# Side-chain requirements of a minibinder against FliW

FliW is a flagellar assembly factor, here from Paenibacillus, and the sequence used may represent one domain of the protein.

Target sequence: MNVDSPVFLFDQGIPGFENLRQFIFLEIEGNIPMRLMKSLEDQHISLLVVSPFFIYPEYEWELSEPVKQELLIKTEADVEVWSIVTLPAEPSQATLNLLAPLVLNRNEKVGKQLILHDSTYSSRAPLIRA

The site combines hydrophobic strand residues, a small helical patch and surrounding loops of mixed polarity. The binder has 68 residues and meets this surface with two helices and an N-terminal loop.

Starting binder sequence: RRRLSLDDVLELIERFYRALREVVREAREEEGEGDDEEEFEEELEEYFKAFRENQERIDFAADALRRR

Here is the predicted structure of the unmutated complex.
Amino acid sequence: MNVDSPVFLFDQGIPGFENLRQFIFLEIEGNIPMRLMKSLEDQHISLLVVSPFFIYPEYEWELSEPVKQELLIKTEADVEVWSIVTLPAEPSQATLNLLAPLVLNRNEKVGKQLILHDSTYSSRAPLIRA
Amino acid sequence: RRRLSLDDVLELIERFYRALREVVREAREEEGEGDDEEEFEEELEEYFKAFRENQERIDFAADALRRR
Repeated sequence: MNVDSPVFLFDQGIPGFENLRQFIFLEIEGNIPMRLMKSLEDQHISLLVVSPFFIYPEYEWELSEPVKQELLIKTEADVEVWSIVTLPAEPSQATLNLLAPLVLNRNEKVGKQLILHDSTYSSRAPLIRA
Repeated sequence: RRRLSLDDVLELIERFYRALREVVREAREEEGEGDDEEEFEEELEEYFKAFRENQERIDFAADALRRR
């Protein structure tokens, strides 16, 4: 039993689950970098997240200074970025949310879901790119 | 660079569900639950149902936030 899975504090929750603040990110073995993001406060809340850079290597945006201060980010090495995946009934229509990435400070164990209001990124970008 | 095929996505789904299955198994073991396979499968289905329902909630919330 790995009791050392770090707990990440999302001080404001995430959109849709504002009352859930404590999450762990469990590794899933495979060739695709992905995690099971599990709430410690509601045992039935689990999310699938993937590295957006694995699927969209061109994915790029700037962290604002207020967000860096909120998340205690000092260097790029602090930062992890994950995107929530939606798995509809038809697997070929699976998507990831590039508009609203999850940003973690892996050292301070805090996180936040950002909304990239000034971008044209889709909240439903296809996992299978044409 | 790497483009995902349908087979890649199917494997991703399988691995995620396998991970969720292990989460349920470990939770039952910690609570002293026995090896009743029927009870395990019923509990696992509740987690799958919750996962599917929560995706709709997340999808709706993402749309609402875009408008802000």

All structures and binding outcomes are computational predictions, not measurements. Each design is compared with the parent sequence, the best found up to that point. Target residues are identified as such or as FliW's, and all others belong to the binder.

## The C-terminal end and the first helix

Adding A62->K and R66->W to the binder should leave predicted binding about the same. Near the end of helix 2, A62 only grazes target N97, whereas K62 hydrogen bonds to the backbone of target S123 but lies near the like charge of target R124. W66 gives up the arginine's packing against target L99. Gains and losses may offset each other, and neither mutation is kept.

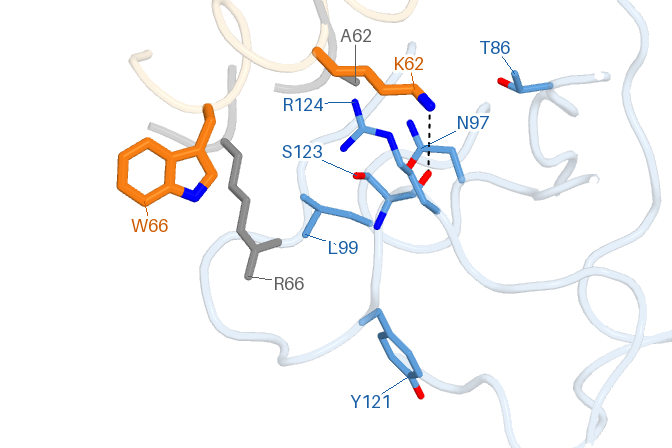
R66->W and A62->K, with old side chains in gray, new ones in orange and target residues, including L99, S123 and R124, in blue. Here and below, any dashes link polar atoms that lie close in one sampled model; a bond that most other predictions lack is treated as absent in the text.

The variant with L10->E and K49->E is expected to bind about as well as the parent sequence. Glutamate at position 10 rests against target P91 as leucine does, probably through its methylene groups, and position 49 makes no lasting contact in either form. The parent sequence stands.

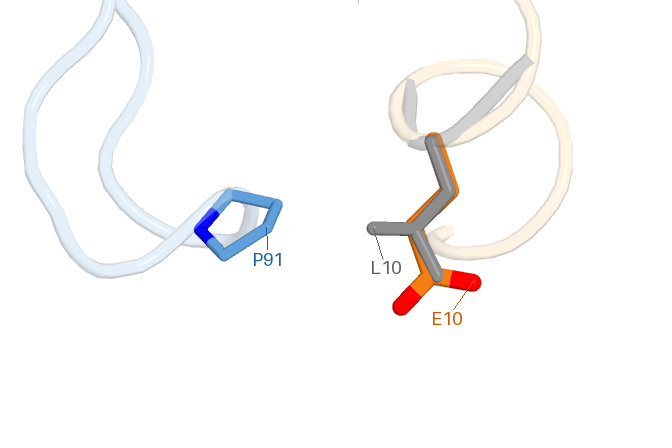
L10->E beside target P91.

The predicted outcome of V9->I, F16->N and L65->D is a large loss of engagement. In the parent sequence, V9 contacts FliW's P91, L127 and I128, F16 sits among its I28, L36, L47 and L48, and L65 covers its P15. The variant cannot be placed reliably and is discarded. A small polar amide in the hydrophobic site of F16 is a plausible cause, although the mutations are not tested separately.

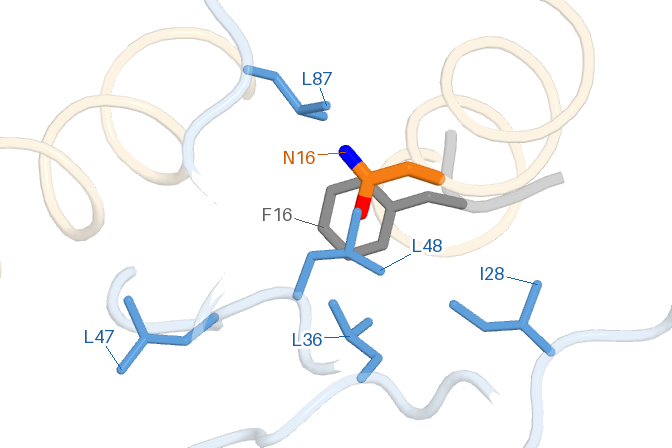
F16->N with target I28, L36, L47, L48 and L87.

## The binding faces of the two helices

Computationally, the binder carrying N54->L and R57->Y compares unfavorably with the parent sequence. L54 keeps the asparagine's contact with FliW's F17 and adds its I45 and L47. Y57 lies against target G16 and F17 but lacks the arginine's hydrogen bond to the G16 backbone. The added hydrophobic contact apparently does not repay the loss of these polar side chains, and both mutations are dropped.

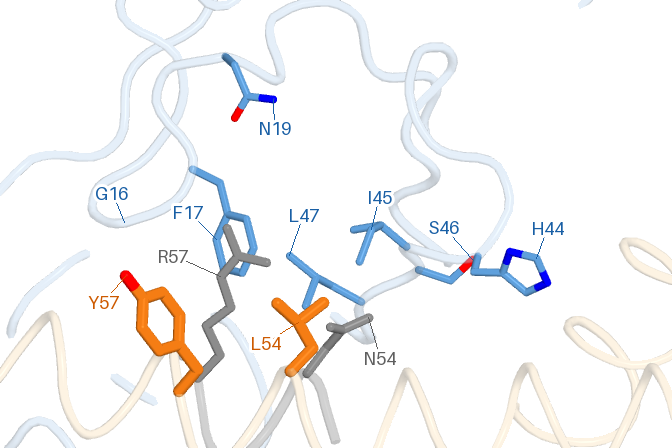
N54->L and R57->Y with target G16, F17, I45 and L47.

For the variant with F16->L, V23->D and N54->V, predicted affinity falls relative to the parent sequence. Of the phenylalanine's partners, L16 retains only target L48, and A19 also leaves target I28. D23 gains a salt bridge to target K38, while V54 extends to target I45 and L47. Poorer filling of the hydrophobic site at position 16 may outweigh these additions. The design is set aside.

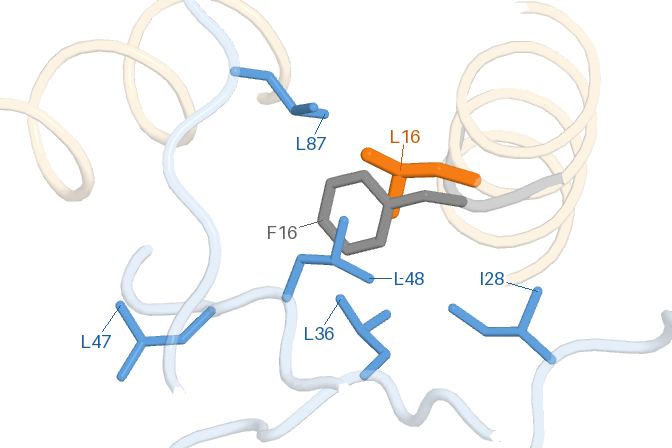
F16->L with target I28, L36, L47 and L48.

Introducing Y47->W, F51->V and L65->R should make little difference to modelled binding. W47 stays against FliW's Q43 and H44, moving its hydrogen bond from the former to the latter. Position 51 exchanges target L87 for target S46, and R65 keeps FliW's P15 while adding its I115 and a salt bridge to its E18. These positions appear tolerant, but the mutations are not retained.

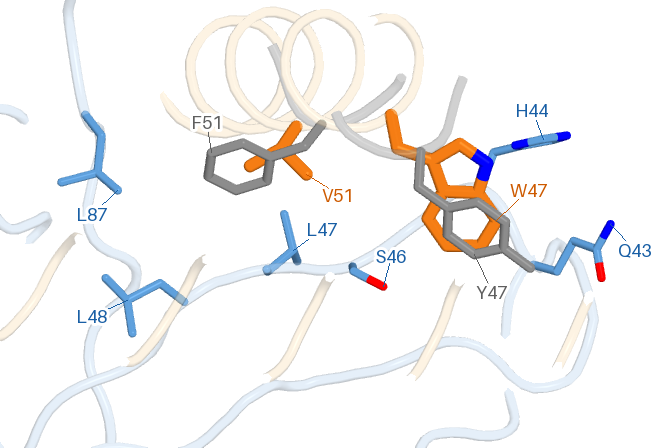
Y47->W and F51->V with target Q43, H44, S46 and L87.

The variant with L20->T, E26->D and I58->V is expected to bind less tightly than the parent sequence. T20 only brushes target L36, which the leucine packs against. D26 settles against target M1, and V58 preserves the contacts with target F17 and L47. Reduced hydrophobic bulk at position 20 is a possible explanation, and the parent sequence is unchanged.

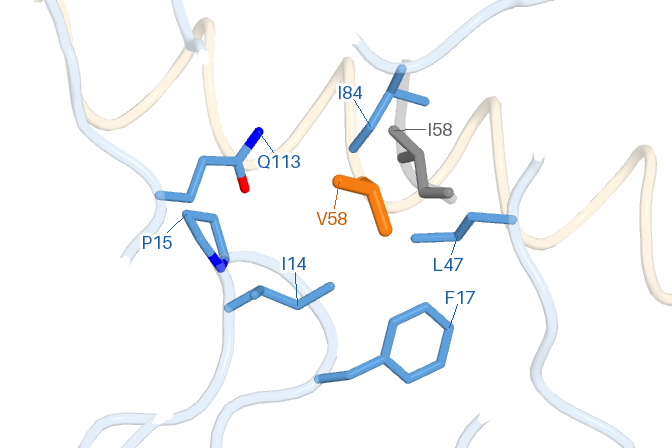
I58->V with target I14, F17, L47 and I84.

## The N-terminal loop and the start of helix 1

The computed outcome of L4->R and L12->I is a large loss of engagement. L4 ordinarily lies against target I32 and I55, and L12 against target I32, M34 and L48. No dependable binding arrangement emerges, and the design is rejected. A charge on this nonpolar patch, a β-branched residue in the helix, or both could be responsible.

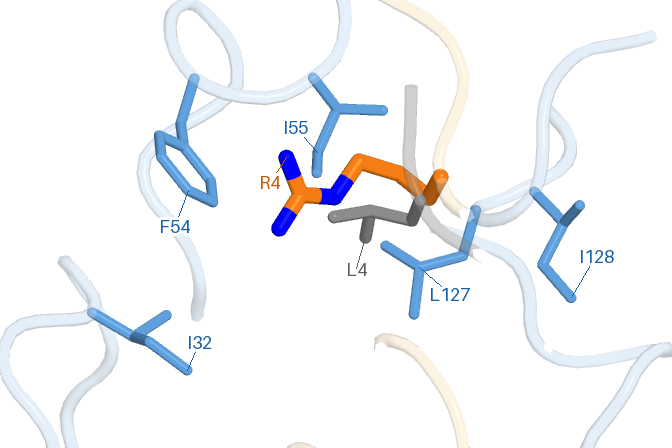
L4->R with target I32, F54 and I55.

In the model, the binder carrying L6->E and A61->G compares very unfavorably with the parent sequence. L6 originally contacts target P91, S92 and I128, while A61 meets target P15. The variant's position on FliW is uncertain, so its contacts offer no explanation. Glutamate may suit the largely nonpolar site poorly, and glycine both removes a methyl group and tends to loosen helices. Neither is kept.

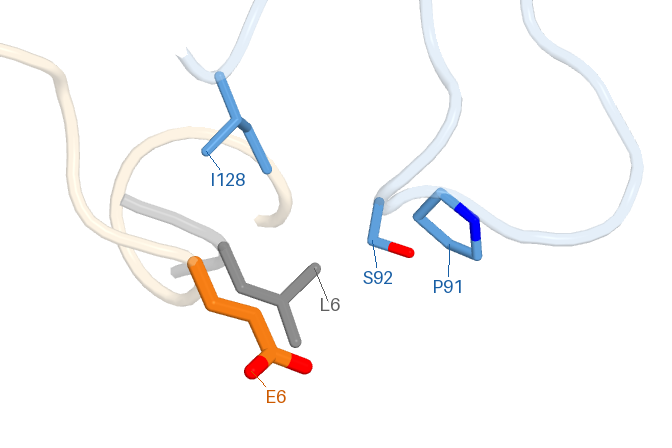
L6->E near target P91, S92 and I128, with the variant laid onto the earlier design's pose.

## The middle of helix 2

For the variant with F51->N, Q55->S and D59->N, predicted affinity rises relative to the parent sequence. N51 trades the phenylalanine's packing against target L87 for a hydrogen bond to the backbone of target S46. S55 hydrogen bonds to target T86, where glutamine reaches the backbone of target L87. N59 replaces a salt bridge to target R124 with hydrogen bonds to target T86 and N97.

The binder also shifts, moving L4 from FliW's I32 and I55 to its F54 and drawing L6 away from its P91. Short, neutral side chains seem to match the polar groups facing helix 2, though no single mutation can be credited. All three enter the parent sequence.

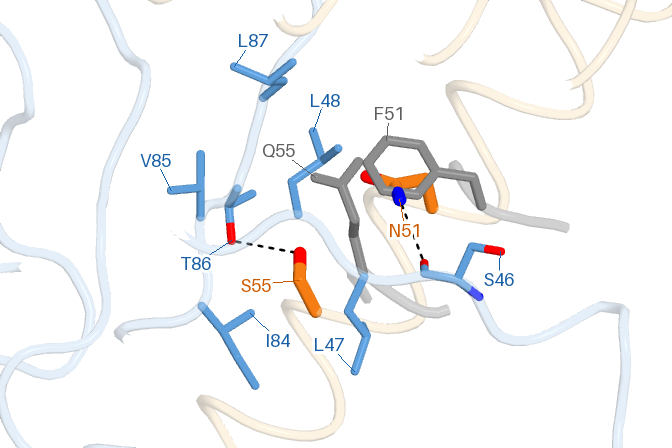
Q55->S and F51->N with target S46, T86 and L87.

## The N-terminus and helix 1

Adding R1->M and L12->M should make binding tighter, according to the prediction. R1 has no stable partner, whereas the new methionine rests on target P57. Position 12 goes from contacting target M34 and F54 to contacting target I32, M34 and L127. In addition, L4 returns to target I32 and I55, and L6 to target P91. Flexible, unbranched methionine may adapt well to these nonpolar surfaces, and both mutations are carried forward.

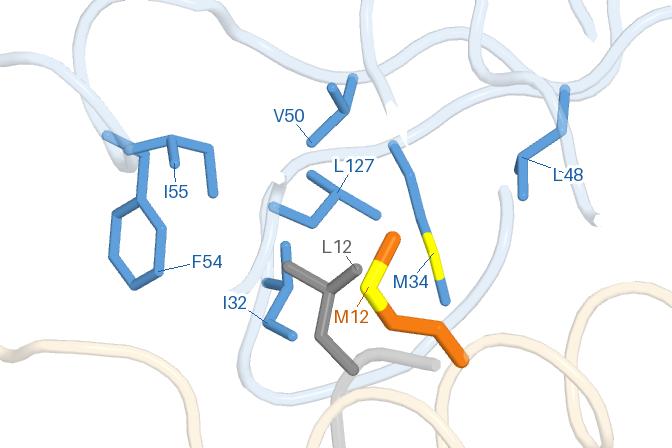
L12->M with target I32, M34, F54 and L127.

## Along the strands and flanking loops

The variant with Y47->T, S55->D and I58->V is predicted to bind about as well as the new parent sequence. T47 largely withdraws from target Q43 and H44, and D55 exchanges its bond to target T86 for a salt bridge with target R124. As the binder shifts, position 58 leaves FliW's I14, F17, L47 and I84 for its P15, L99 and A100. The rearrangement may compensate for the lost contacts, but the design is not adopted.

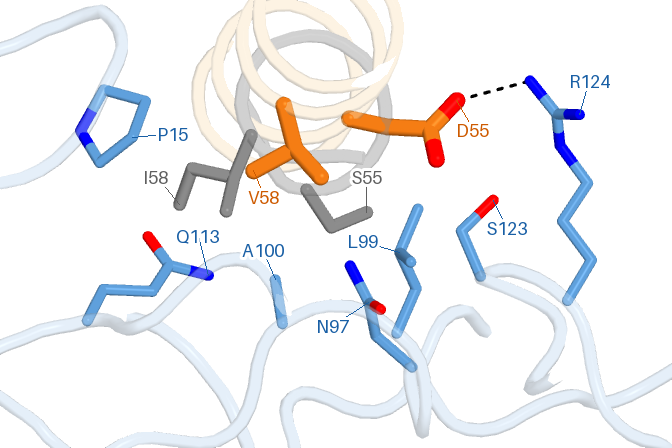
I58->V and S55->D near target P15, L99, A100 and R124, with the old binder laid onto the new pose.

The modelled outcome of F16->L, L20->V and D63->N is a loss of engagement. L16 keeps FliW's L48 and L87 but exchanges its L36 and L47 for its M34, V50 and V85. V20 meets target L48, where leucine only skims target L36 and S46. N63 retains the hydrogen bond to target S123 without the salt bridge to target R124. Losing the aromatic ring or the charge pair could account for the result, and the parent sequence stays.

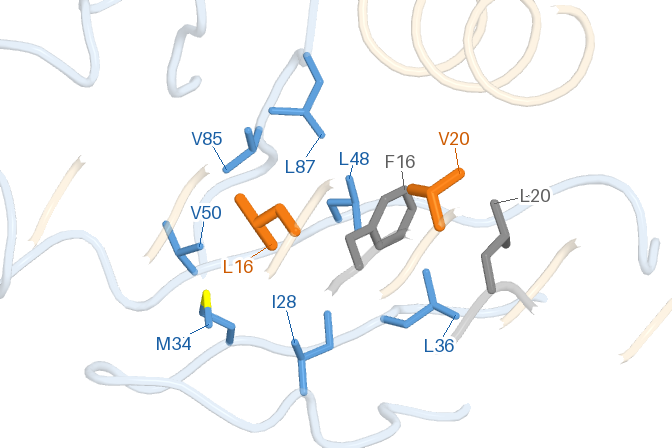
F16->L and L20->V with target M34, L36, L48, V50 and L87.

Computationally, the binder carrying Y47->R, I58->N and R66->Q binds comparably to the parent sequence. R47 preserves the hydrogen bond to the backbone of target Q43. N58 replaces hydrophobic packing with hydrogen bonds to FliW's Q113 and its P15 backbone. Q66 loses the bond to target Y121 but remains on target L99 and bonds through its own backbone to target H117. Polar contacts can apparently substitute for packing here, though none of the mutations is kept.

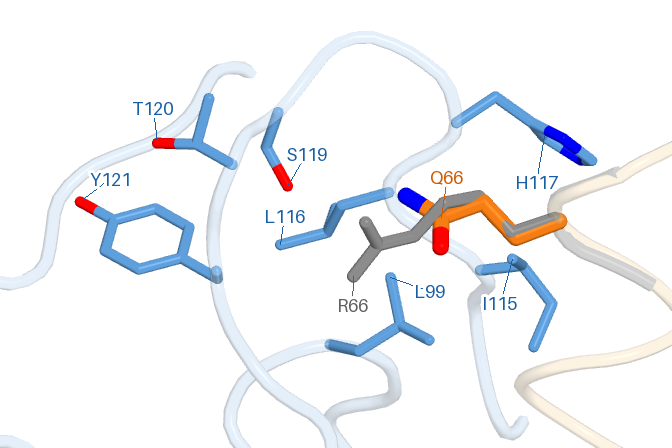
R66->Q with target L99, I115, H117 and Y121.

For the variant with L20->I and R57->Y, computed affinity falls relative to the parent sequence. I20 gains contact with target L36, but Y57 again forfeits the hydrogen bond to the backbone of target G16. Elsewhere, F16, V23 and I58 lose target L47, L36 and I14, respectively. Both designs containing Y57 fare worse, which suggests that the arginine's bond matters without isolating it. The design is discarded.

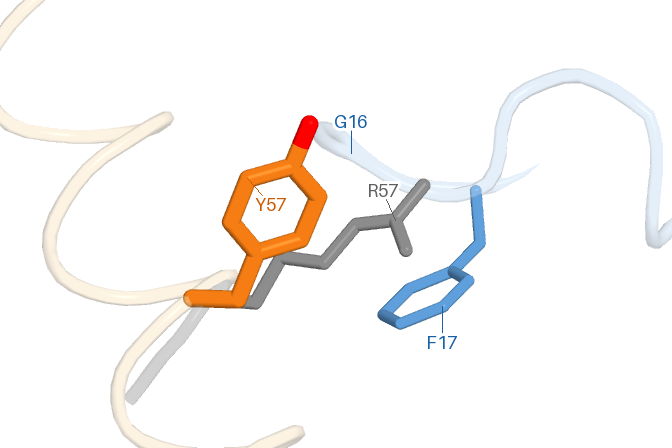
R57->Y beside target G16 and F17.

Adding R15->K and R66->L should leave predicted binding essentially level. K15 keeps the hydrogen bond to the backbone of target E29 while losing target G30 and M34. L66 lies against target L99, I115 and H117 without the bond to target Y121. Neither site seems to require arginine specifically, and the parent sequence is retained.

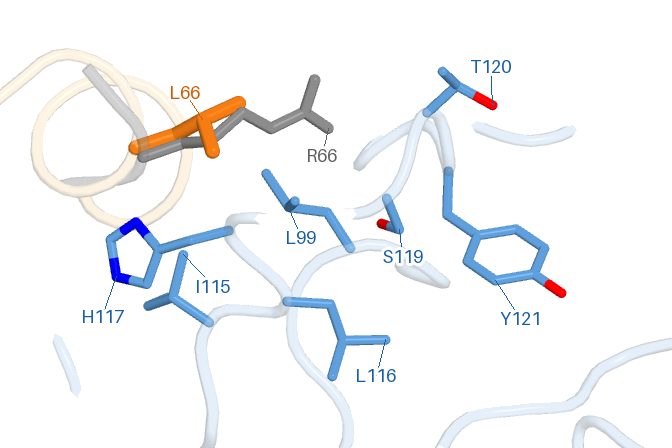
R66->L with target L99, I115, H117 and Y121.

## The interface as a whole

The best design carries R1->M, L12->M, F51->N, Q55->S and D59->N. It is predicted to bind far better than the starting binder, and its interface is modelled with confidence.

Final binder sequence: MRRLSLDDVLEMIERFYRALREVVREAREEEGEGDDEEEFEEELEEYFKANRENSERINFAADALRRR

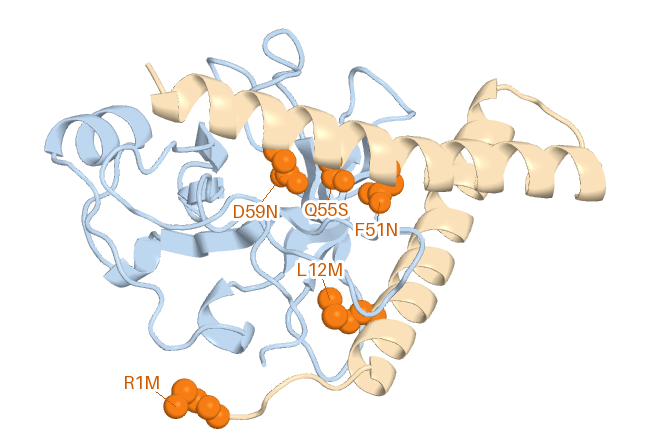
The final complex, with FliW in pale blue, the binder in pale orange and side chains that differ from the start as orange spheres.

Along the N-terminal loop and helix 1, the predictions favor a hydrophobic face: phenylalanine at 16 against FliW's L36, L47, L48 and L87, leucines at 4 and 6, and methionines at 1 and 12. On helix 2 they favor short, neutral hydrogen-bonding residues at 51, 55 and 59, facing target S46, T86 and N97. They also support keeping N54, R57 for the backbone of target G16, and D63 for target R124. Positions 10, 15, 47, 49, 58, 62, 65 and 66 accept substitutions in at least some combinations.

Because every design combines mutations, these assignments remain inferences. On that basis, the predictions argue against charge at 4 or 6, smaller side chains at 16, β-branched residues at 20, aliphatic residues at 54, tyrosine at 57 and glycine at 61.